The target is an ArnR1-like winged helix-turn-helix domain-containing protein from a Candidatus Verstraetearchaeota archaeon.

Target sequence: MAEESEDVKKAIEYLNEYWSVGILRFFSDLKMMGVSDPKAVLRALVEKGYVELTSSGVVNATDKLPKVKKAKTLADLLGF

Starting antibody Fv, numbered sequentially along each chain: VH: QVQLKESGPGLVAPSQSLSITCTVSGFSLTDYAVNWVRQPPGKGLEWLGMIWSDGSTGYNSALKSRLSISKDNSKSQVFLKMNSLHTDDTARYYCAREQYYAMDYWGQGTTLTVSS VL: DIQMTQSPASLSASVGETVTITCRASGNGSYFLAWYQQKQGKSPQLLVYYALLLRDGVPSRFSGSGSGTQYSLKINSLQPEDFGSYYCQHSEGSTRTFGGGTKLEIK

Folding the sequences together gives this model.
Amino acid sequence: MAEESEDVKKAIEYLNEYWSVGILRFFSDLKMMGVSDPKAVLRALVEKGYVELTSSGVVNATDKLPKVKKAKTLADLLGF
Amino acid sequence: QVQLKESGPGLVAPSQSLSITCTVSGFSLTDYAVNWVRQPPGKGLEWLGMIWSDGSTGYNSALKSRLSISKDNSKSQVFLKMNSLHTDDTARYYCAREQYYAMDYWGQGTTLTVSS
Amino acid sequence: DIQMTQSPASLSASVGETVTITCRASGNGSYFLAWYQQKQGKSPQLLVYYALLLRDGVPSRFSGSGSGTQYSLKINSLQPEDFGSYYCQHSEGSTRTFGGGTKLEIK
């Protein structure tokens, strides 16, 4: 697995919550999350096979998208 | 390494048929579609047709009565056949792999001259 | 089949200038649009796919844009190696269509 930038990780987290999103909304939301170059992020996701784009401009997550959620830390599990 | 290479007859008489073979390496024809594109001397690119991984085909509607595309997956070869050649069919013929609805790797092309 | 009207057919510009090449689809547009560069005597090379995304290794001075039926390739700060011909290519269903091409000449 290739190492992924912080901006790509933000997009993966987003897509774990929203499986399907229009490309313009995706770019706008990524910018609001602090991503400076949403096109470069989309390219990385496409080339890793994590998303597909439809002809009408819908970004769809694939089953190759890494499952990333805020996992409980060991401290959380132990009752900190 | 992805590579495509076209091989054809070079010179053909009018009214005859053309057969060109595209030999591919570095990818499987069961995973990718392949396009055929031609370019007459000094002119632009003209899409001829394509064959998908499942063997289905699509053709340029203006040429489809004269075209046939097929493949042999085990030999990594794609075939273009064109009937009833005219001098206007003189061109460089390319095969190209498709990914993301774009032609990401191209062969060097082979020249066909149709002349009496 | 969808027809692609590419403009201009030819263009002269100086090194350092910015140029824009456009393609217009005769029917409904699609994000399944690509841009190619072809240098004299060479095979075409893919620059942009999905209308917007630069192929790996393509200089960032190239950019694709557009929506609906109109799409553009922009080249910022032209370099001597950018001269050649440029083509758009649209995909719809089982059909692919090239634009007529733009010959870019560097002054």

Every structure and binding effect described here is computed, not measured.

## Design 1

Problem: Categorise light-chain S30K plus F32G as predicted to enhance, reduce or preserve affinity.

Solution: Strongly affinity-reducing in the prediction; the starting design remains the incumbent. In CDR-L1, S30 grazes target S55, while F32 rests against target T54 and S55. The variant has no reliable pose. Losing the ring may be costly, but lysine could also contribute.

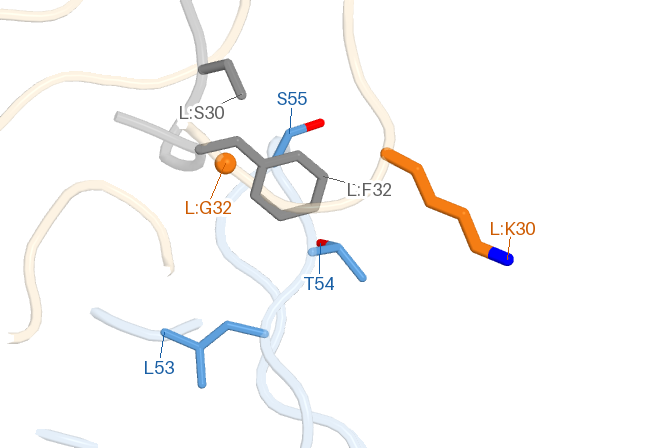
Light-chain S30K and F32G near target L53, T54 and S55, with old side chains gray, new ones orange and target residues blue. Dashes in these pictures mark polar contacts in a single prediction; the text counts only contacts that most of the models share.

## Design 2

Problem: The budget covers only predicted improvements in binding. Does light-chain S30R plus Y49H qualify?

Solution: It doesn't; predicted binding falls sharply. In the incumbent, framework Y49 hydrogen-bonds to target E47 and S30 brushes target S55. The variant cannot be placed confidently, and neither mutation can be singled out.

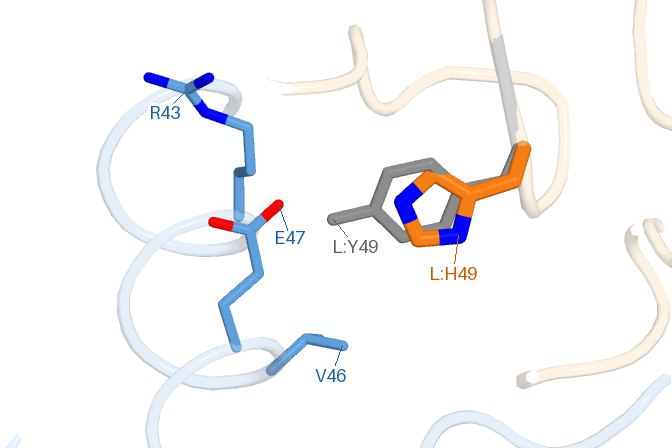
Light-chain Y49H, overlaid on the earlier pose, near target R43, V46 and E47.

## Design 3

Problem: Does heavy-chain Y100R with light-chain D56Y compromise predicted recognition of the target?

Solution: No, predicted recognition improves, and this becomes the incumbent. In CDR-H3, R100 keeps tyrosine's packing and hydrogen bond with target V46 and adds a salt bridge to target E47. In CDR-L2, Y56 gives up aspartate's salt bridge and only skims target R43. Light-chain Y49, Y50 and L52 also gain contacts. More positive charge near E47 may help, though neither mutation is isolated.

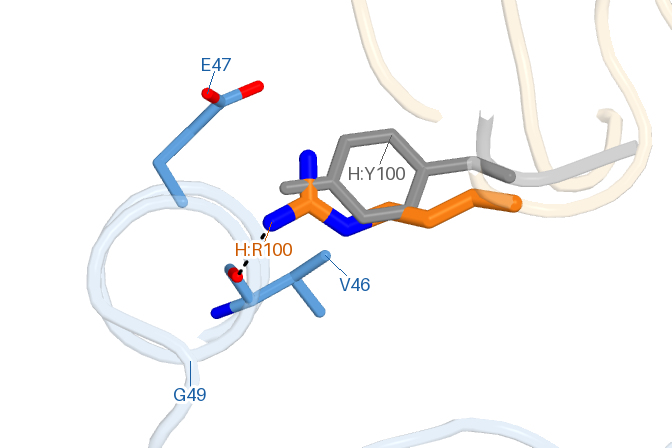
Heavy-chain Y100R near target V46, E47 and G49.

## Design 4

Problem: Categorise heavy-chain D104R by its predicted effect on affinity.

Solution: Affinity-enhancing in the prediction, so it is carried forward. In CDR-H3, D104 has no lasting target contact, whereas R104 forms a salt bridge with target E47. Heavy-chain R100 now packs against E47, and light-chain Y56 against target R43 and E47, although the extra light-chain contacts from Design 3 disappear. Complementing the glutamate's charge probably explains the gain.

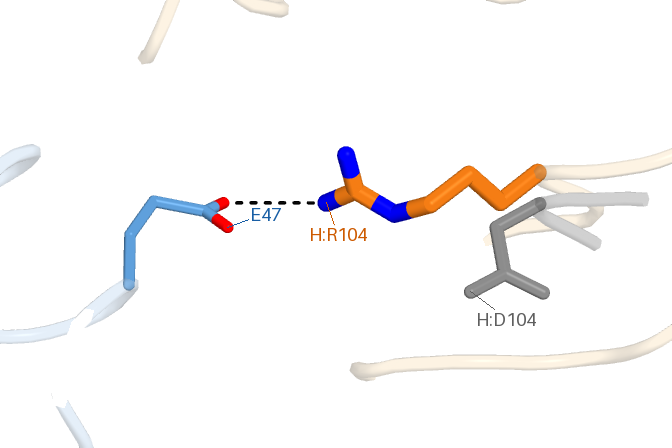
Heavy-chain D104R near target E47.

## Design 5

Problem: Only predicted gains get funded. Does light-chain Y49I plus L54F qualify?

Solution: It doesn't; predicted binding drops steeply. Isoleucine cannot make Y49's hydrogen bond to target E47. L54, in CDR-L2, bonds to target R43 through its backbone, which phenylalanine could in principle do too. No trustworthy pose emerges to show what changes.

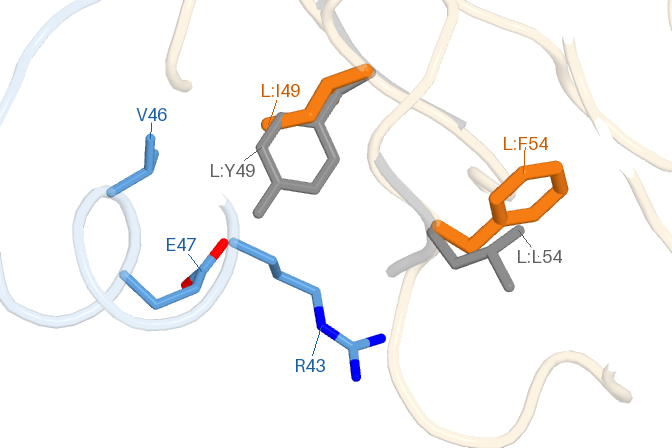
Light-chain Y49I and L54F, overlaid on the earlier pose, near target R43, V46 and E47.

## Design 6

Problem: Does light-chain Y49L plus L54W compromise modelled recognition?

Solution: Yes, modelled recognition is severely compromised. The same bonds to target E47 and R43 are at stake, and again the pose is uncertain. Removing the ring at 49, adding bulk at 54, or both may disturb the fit against the target helix.

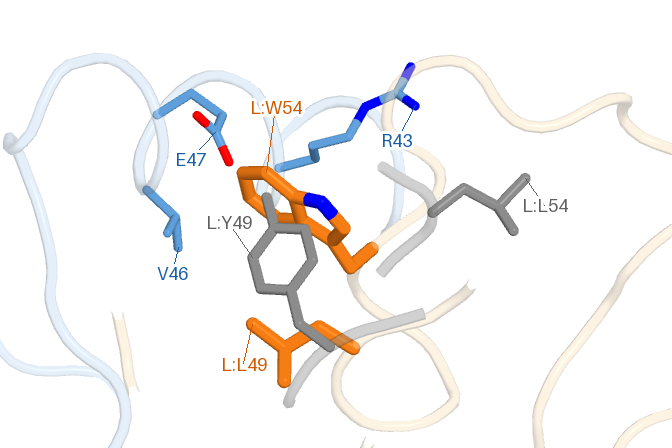
Light-chain Y49L and L54W, overlaid on the earlier pose, near target R43, V46 and E47.

## Design 7

Problem: Categorise the predicted affinity effect of light-chain Y50F plus L52N.

Solution: Strongly affinity-reducing, as computed. In CDR-L2, Y50 lies against target V46 and L53, and L52 against target F27 and K39. The variant lacks a dependable pose. Polar asparagine may suit that largely nonpolar contact poorly, but Y50's missing hydroxyl could also matter.

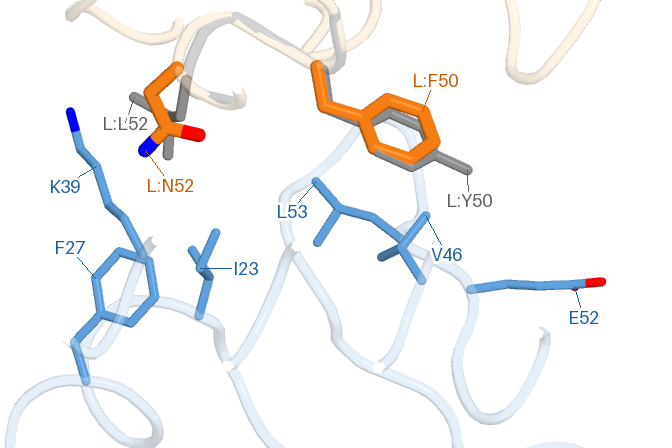
Light-chain Y50F and L52N, overlaid on the earlier pose, near target F27, K39, V46 and L53.

## Design 8

Problem: Does heavy-chain R100H with light-chain A51M qualify for a budget reserved for predicted gains?

Solution: It qualifies; predicted binding rises, and both mutations enter the incumbent. H100 keeps the packing against target V46 but loses arginine's hydrogen bond there and its contacts with target E47. Neither A51 nor M51, in CDR-L2, steadily touches the target. Light-chain Y50 gains a hydrogen bond to the target L53 backbone, while light-chain G64 loses one to target K39. These contacts do not readily explain the improvement.

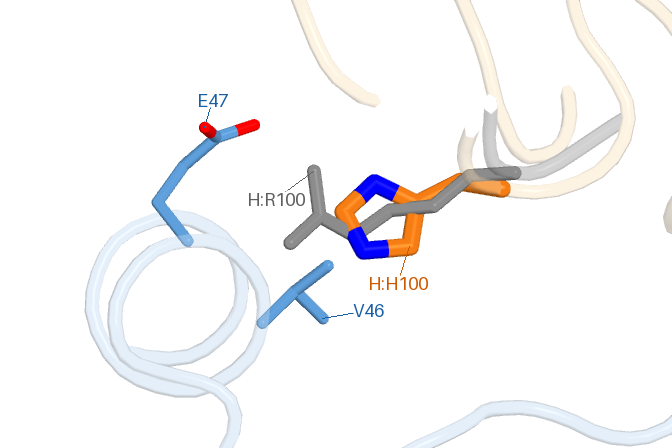
Heavy-chain R100H near target V46 and E47.

## Design 9

Problem: Is light-chain Y31V plus L54E expected to compromise recognition?

Solution: Yes, predicted recognition suffers badly. Y31, in CDR-L1, packs against target I23, L53, S55, S56 and G57, and forms a backbone-to-backbone hydrogen bond with S55. The pose shifts, leaving V31 without steady contact, and E54 loses L54's bond to target R43. Valine may be too small, although the glutamate could share responsibility.

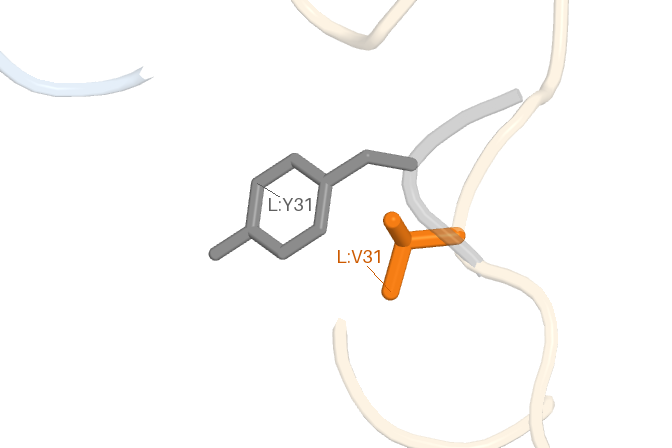
Light-chain Y31V, with the old binder overlaid on the new pose and no target residue near enough to draw.

## Design 10

Problem: Categorise heavy-chain R104D with light-chain Y56D by predicted affinity.

Solution: Strongly affinity-reducing in the model. Both mutations restore starting residues. D104 loses the salt bridge to target E47, while D56 trades packing against target R43 and E47 for a salt bridge to R43. Light-chain Y49 gains contact with target V46, and light-chain Y31 leaves target L53. As Design 4 suggests, E47 probably favors a positive partner.

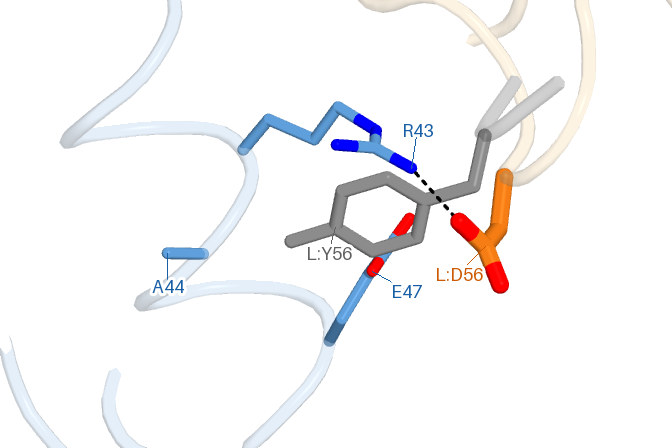
Light-chain Y56D near target R43, A44 and E47.

## Design 11

Problem: Funding requires better predicted binding. Does light-chain Y31W plus Y49I qualify?

Solution: It doesn't; predicted binding is far weaker. W31 keeps tyrosine's backbone bond and most of its packing, but misses target L53. I49 loses the hydrogen bond to target E47 and merely brushes target V46. Either change in ring shape or packing could be responsible.

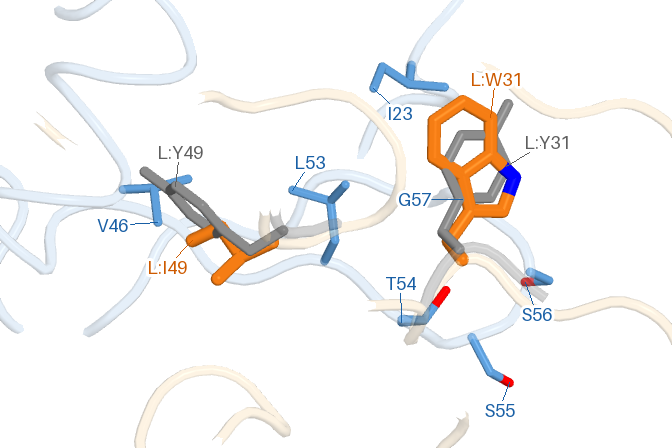
Light-chain Y31W and Y49I near target I23, V46, L53 and S55.

## Design 12

Problem: Does light-chain Y31K compromise predicted recognition?

Solution: Yes, predicted recognition is heavily compromised. K31 retains the backbone bond and the packing along target S55 to G57, but loses target I23 and L53. Light-chain Y50 also loses its bond to the target L53 backbone. Those nonpolar residues seem to suit tyrosine's ring better than a flexible, charged chain.

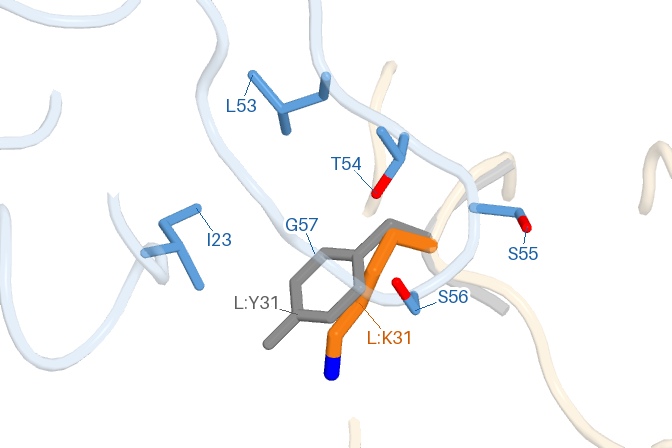
Light-chain Y31K near target I23, L53, S55, S56 and G57.

## Design 13

Problem: Categorise light-chain S30T plus Y49F by predicted affinity.

Solution: Roughly affinity-neutral in the prediction; the incumbent stays. T30 grazes target S55 as serine does. F49 loses the hydrogen bond to target E47 and lightly touches target R43, V46 and E47. That bond appears dispensable here, so a six-membered ring may matter more than the hydroxyl.

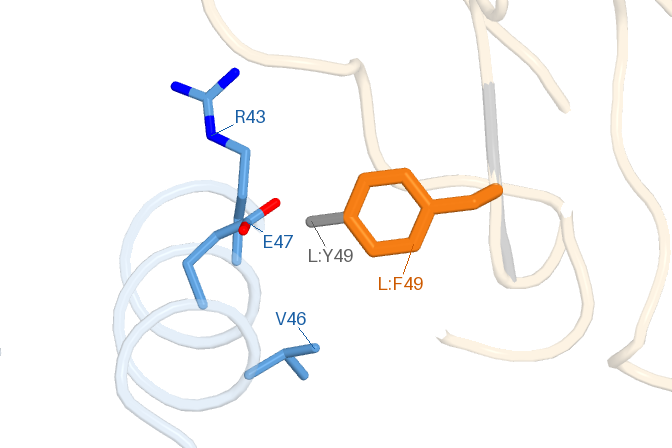
Light-chain Y49F near target R43, V46 and E47.

## Design 14

Problem: With a budget only for predicted improvements, does light-chain Y50V qualify?

Solution: It doesn't; predicted binding goes down. V50 still touches target L53 but loses target V46 and the hydrogen bond to the L53 backbone. Light-chain F32 replaces Y31 against target L53. Valine probably lacks the reach to span helix and strand.

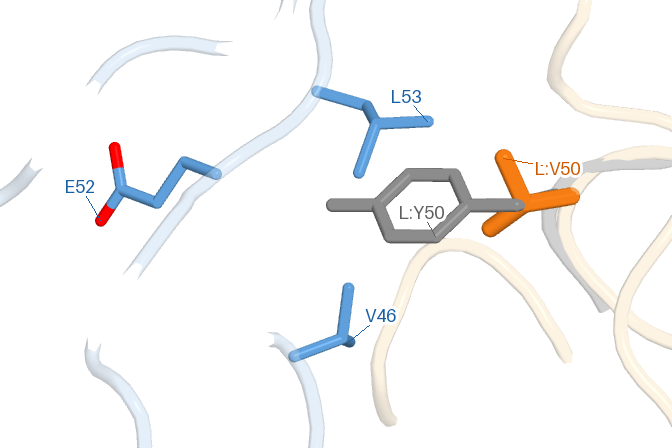
Light-chain Y50V near target V46, E52 and L53.

## Design 15

Problem: Does light-chain Y31D compromise computed recognition?

Solution: Yes, computed recognition deteriorates sharply. Y31's broad contact with target I23, L53 and S55 to G57 gives way to an uncertain pose. Short, charged aspartate is probably a poor substitute for a ring beside nonpolar residues.

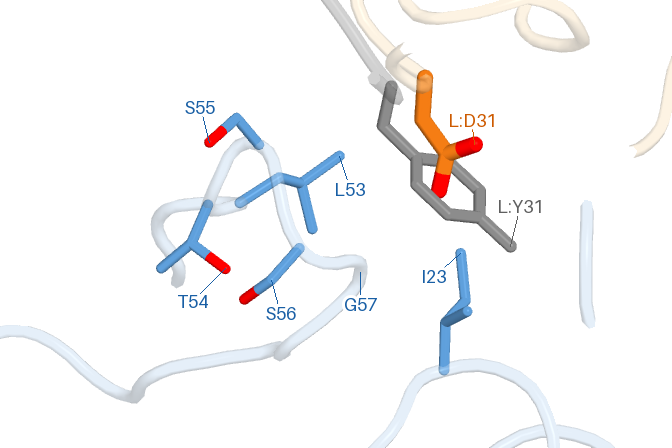
Light-chain Y31D near target I23, L53, S55, S56 and G57.

## Design 16

Problem: Categorise heavy-chain R104K by predicted affinity.

Solution: About affinity-neutral, as modelled, so the incumbent keeps R104. Lysine preserves the salt bridge to target E47, suggesting that a long, positive side chain is enough.

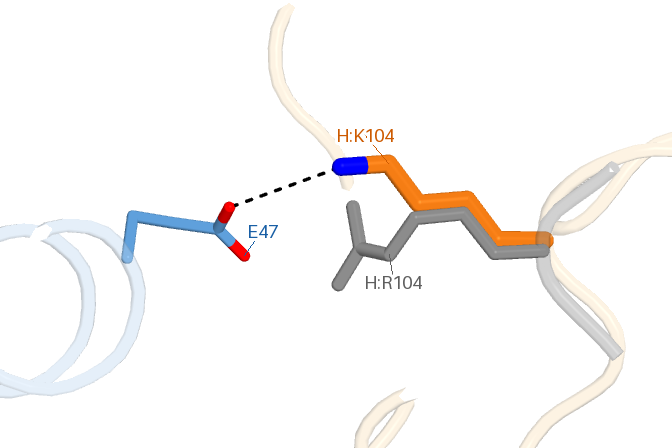
Heavy-chain R104K near target E47.

## Design 17

Problem: Only predicted gains fit the budget. Does heavy-chain H100R with light-chain Y56D qualify?

Solution: It doesn't; predicted binding declines. R100 keeps histidine's packing and regains the hydrogen bond to the target V46 backbone and the salt bridge to target E47. D56 loses tyrosine's packing against target R43 and E47 and makes no steady contact. That loss may outweigh the new bonds, though the mutations are not separated.

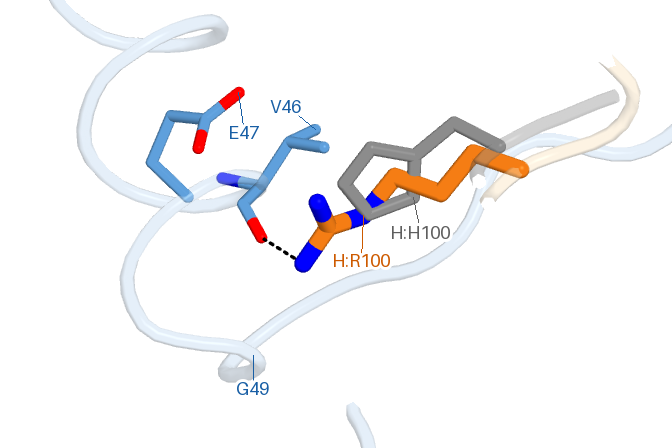
Heavy-chain H100R near target V46, E47 and G49.

## What this target wants

The best design is Design 8, carrying heavy-chain Y100H and D104R and light-chain A51M and D56Y. It has a confidently modelled interface and is predicted to bind far better than the start.

Final sequence: VH: QVQLKESGPGLVAPSQSLSITCTVSGFSLTDYAVNWVRQPPGKGLEWLGMIWSDGSTGYNSALKSRLSISKDNSKSQVFLKMNSLHTDDTARYYCAREQHYAMRYWGQGTTLTVSS VL: DIQMTQSPASLSASVGETVTITCRASGNGSYFLAWYQQKQGKSPQLLVYYMLLLRYGVPSRFSGSGSGTQYSLKINSLQPEDFGSYYCQHSEGSTRTFGGGTKLEIK

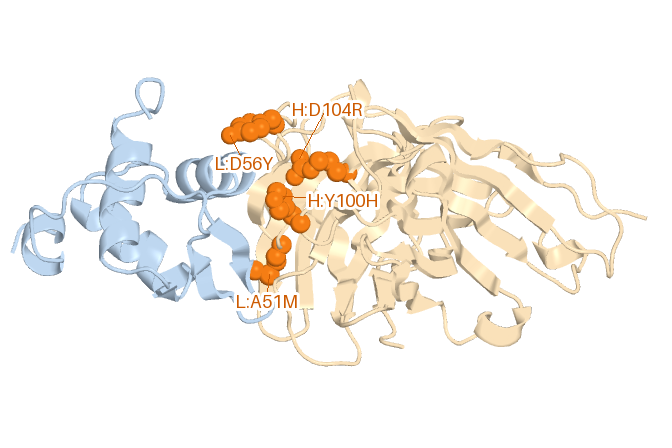
The final complex, with the target pale blue, the binder pale orange and side chains that differ from the start as orange spheres.

The predictions favor tyrosine at light-chain 31, covering target I23, L53 and S55 to G57, and at light-chain 50, spanning target V46 and L53. They favor arginine or lysine at heavy-chain 104, opposite target E47.

Evidence from paired mutations is less direct. It supports tyrosine or phenylalanine at light-chain 49, tyrosine at light-chain 56 against target R43 and E47, and histidine at heavy-chain 100 against target V46. Light-chain F32 and the leucines at 52 to 54 complete the interface and are best retained, although none is tested alone.

The predictions disfavor charged residues at light-chain 31, valine at light-chain 50 and aspartate at heavy-chain 104. Designs with an aliphatic residue at light-chain 49, or a long positive one at light-chain 30, also fare poorly, always alongside another mutation. An added salt bridge does not guarantee better predicted binding, particularly when aromatic packing is lost with it.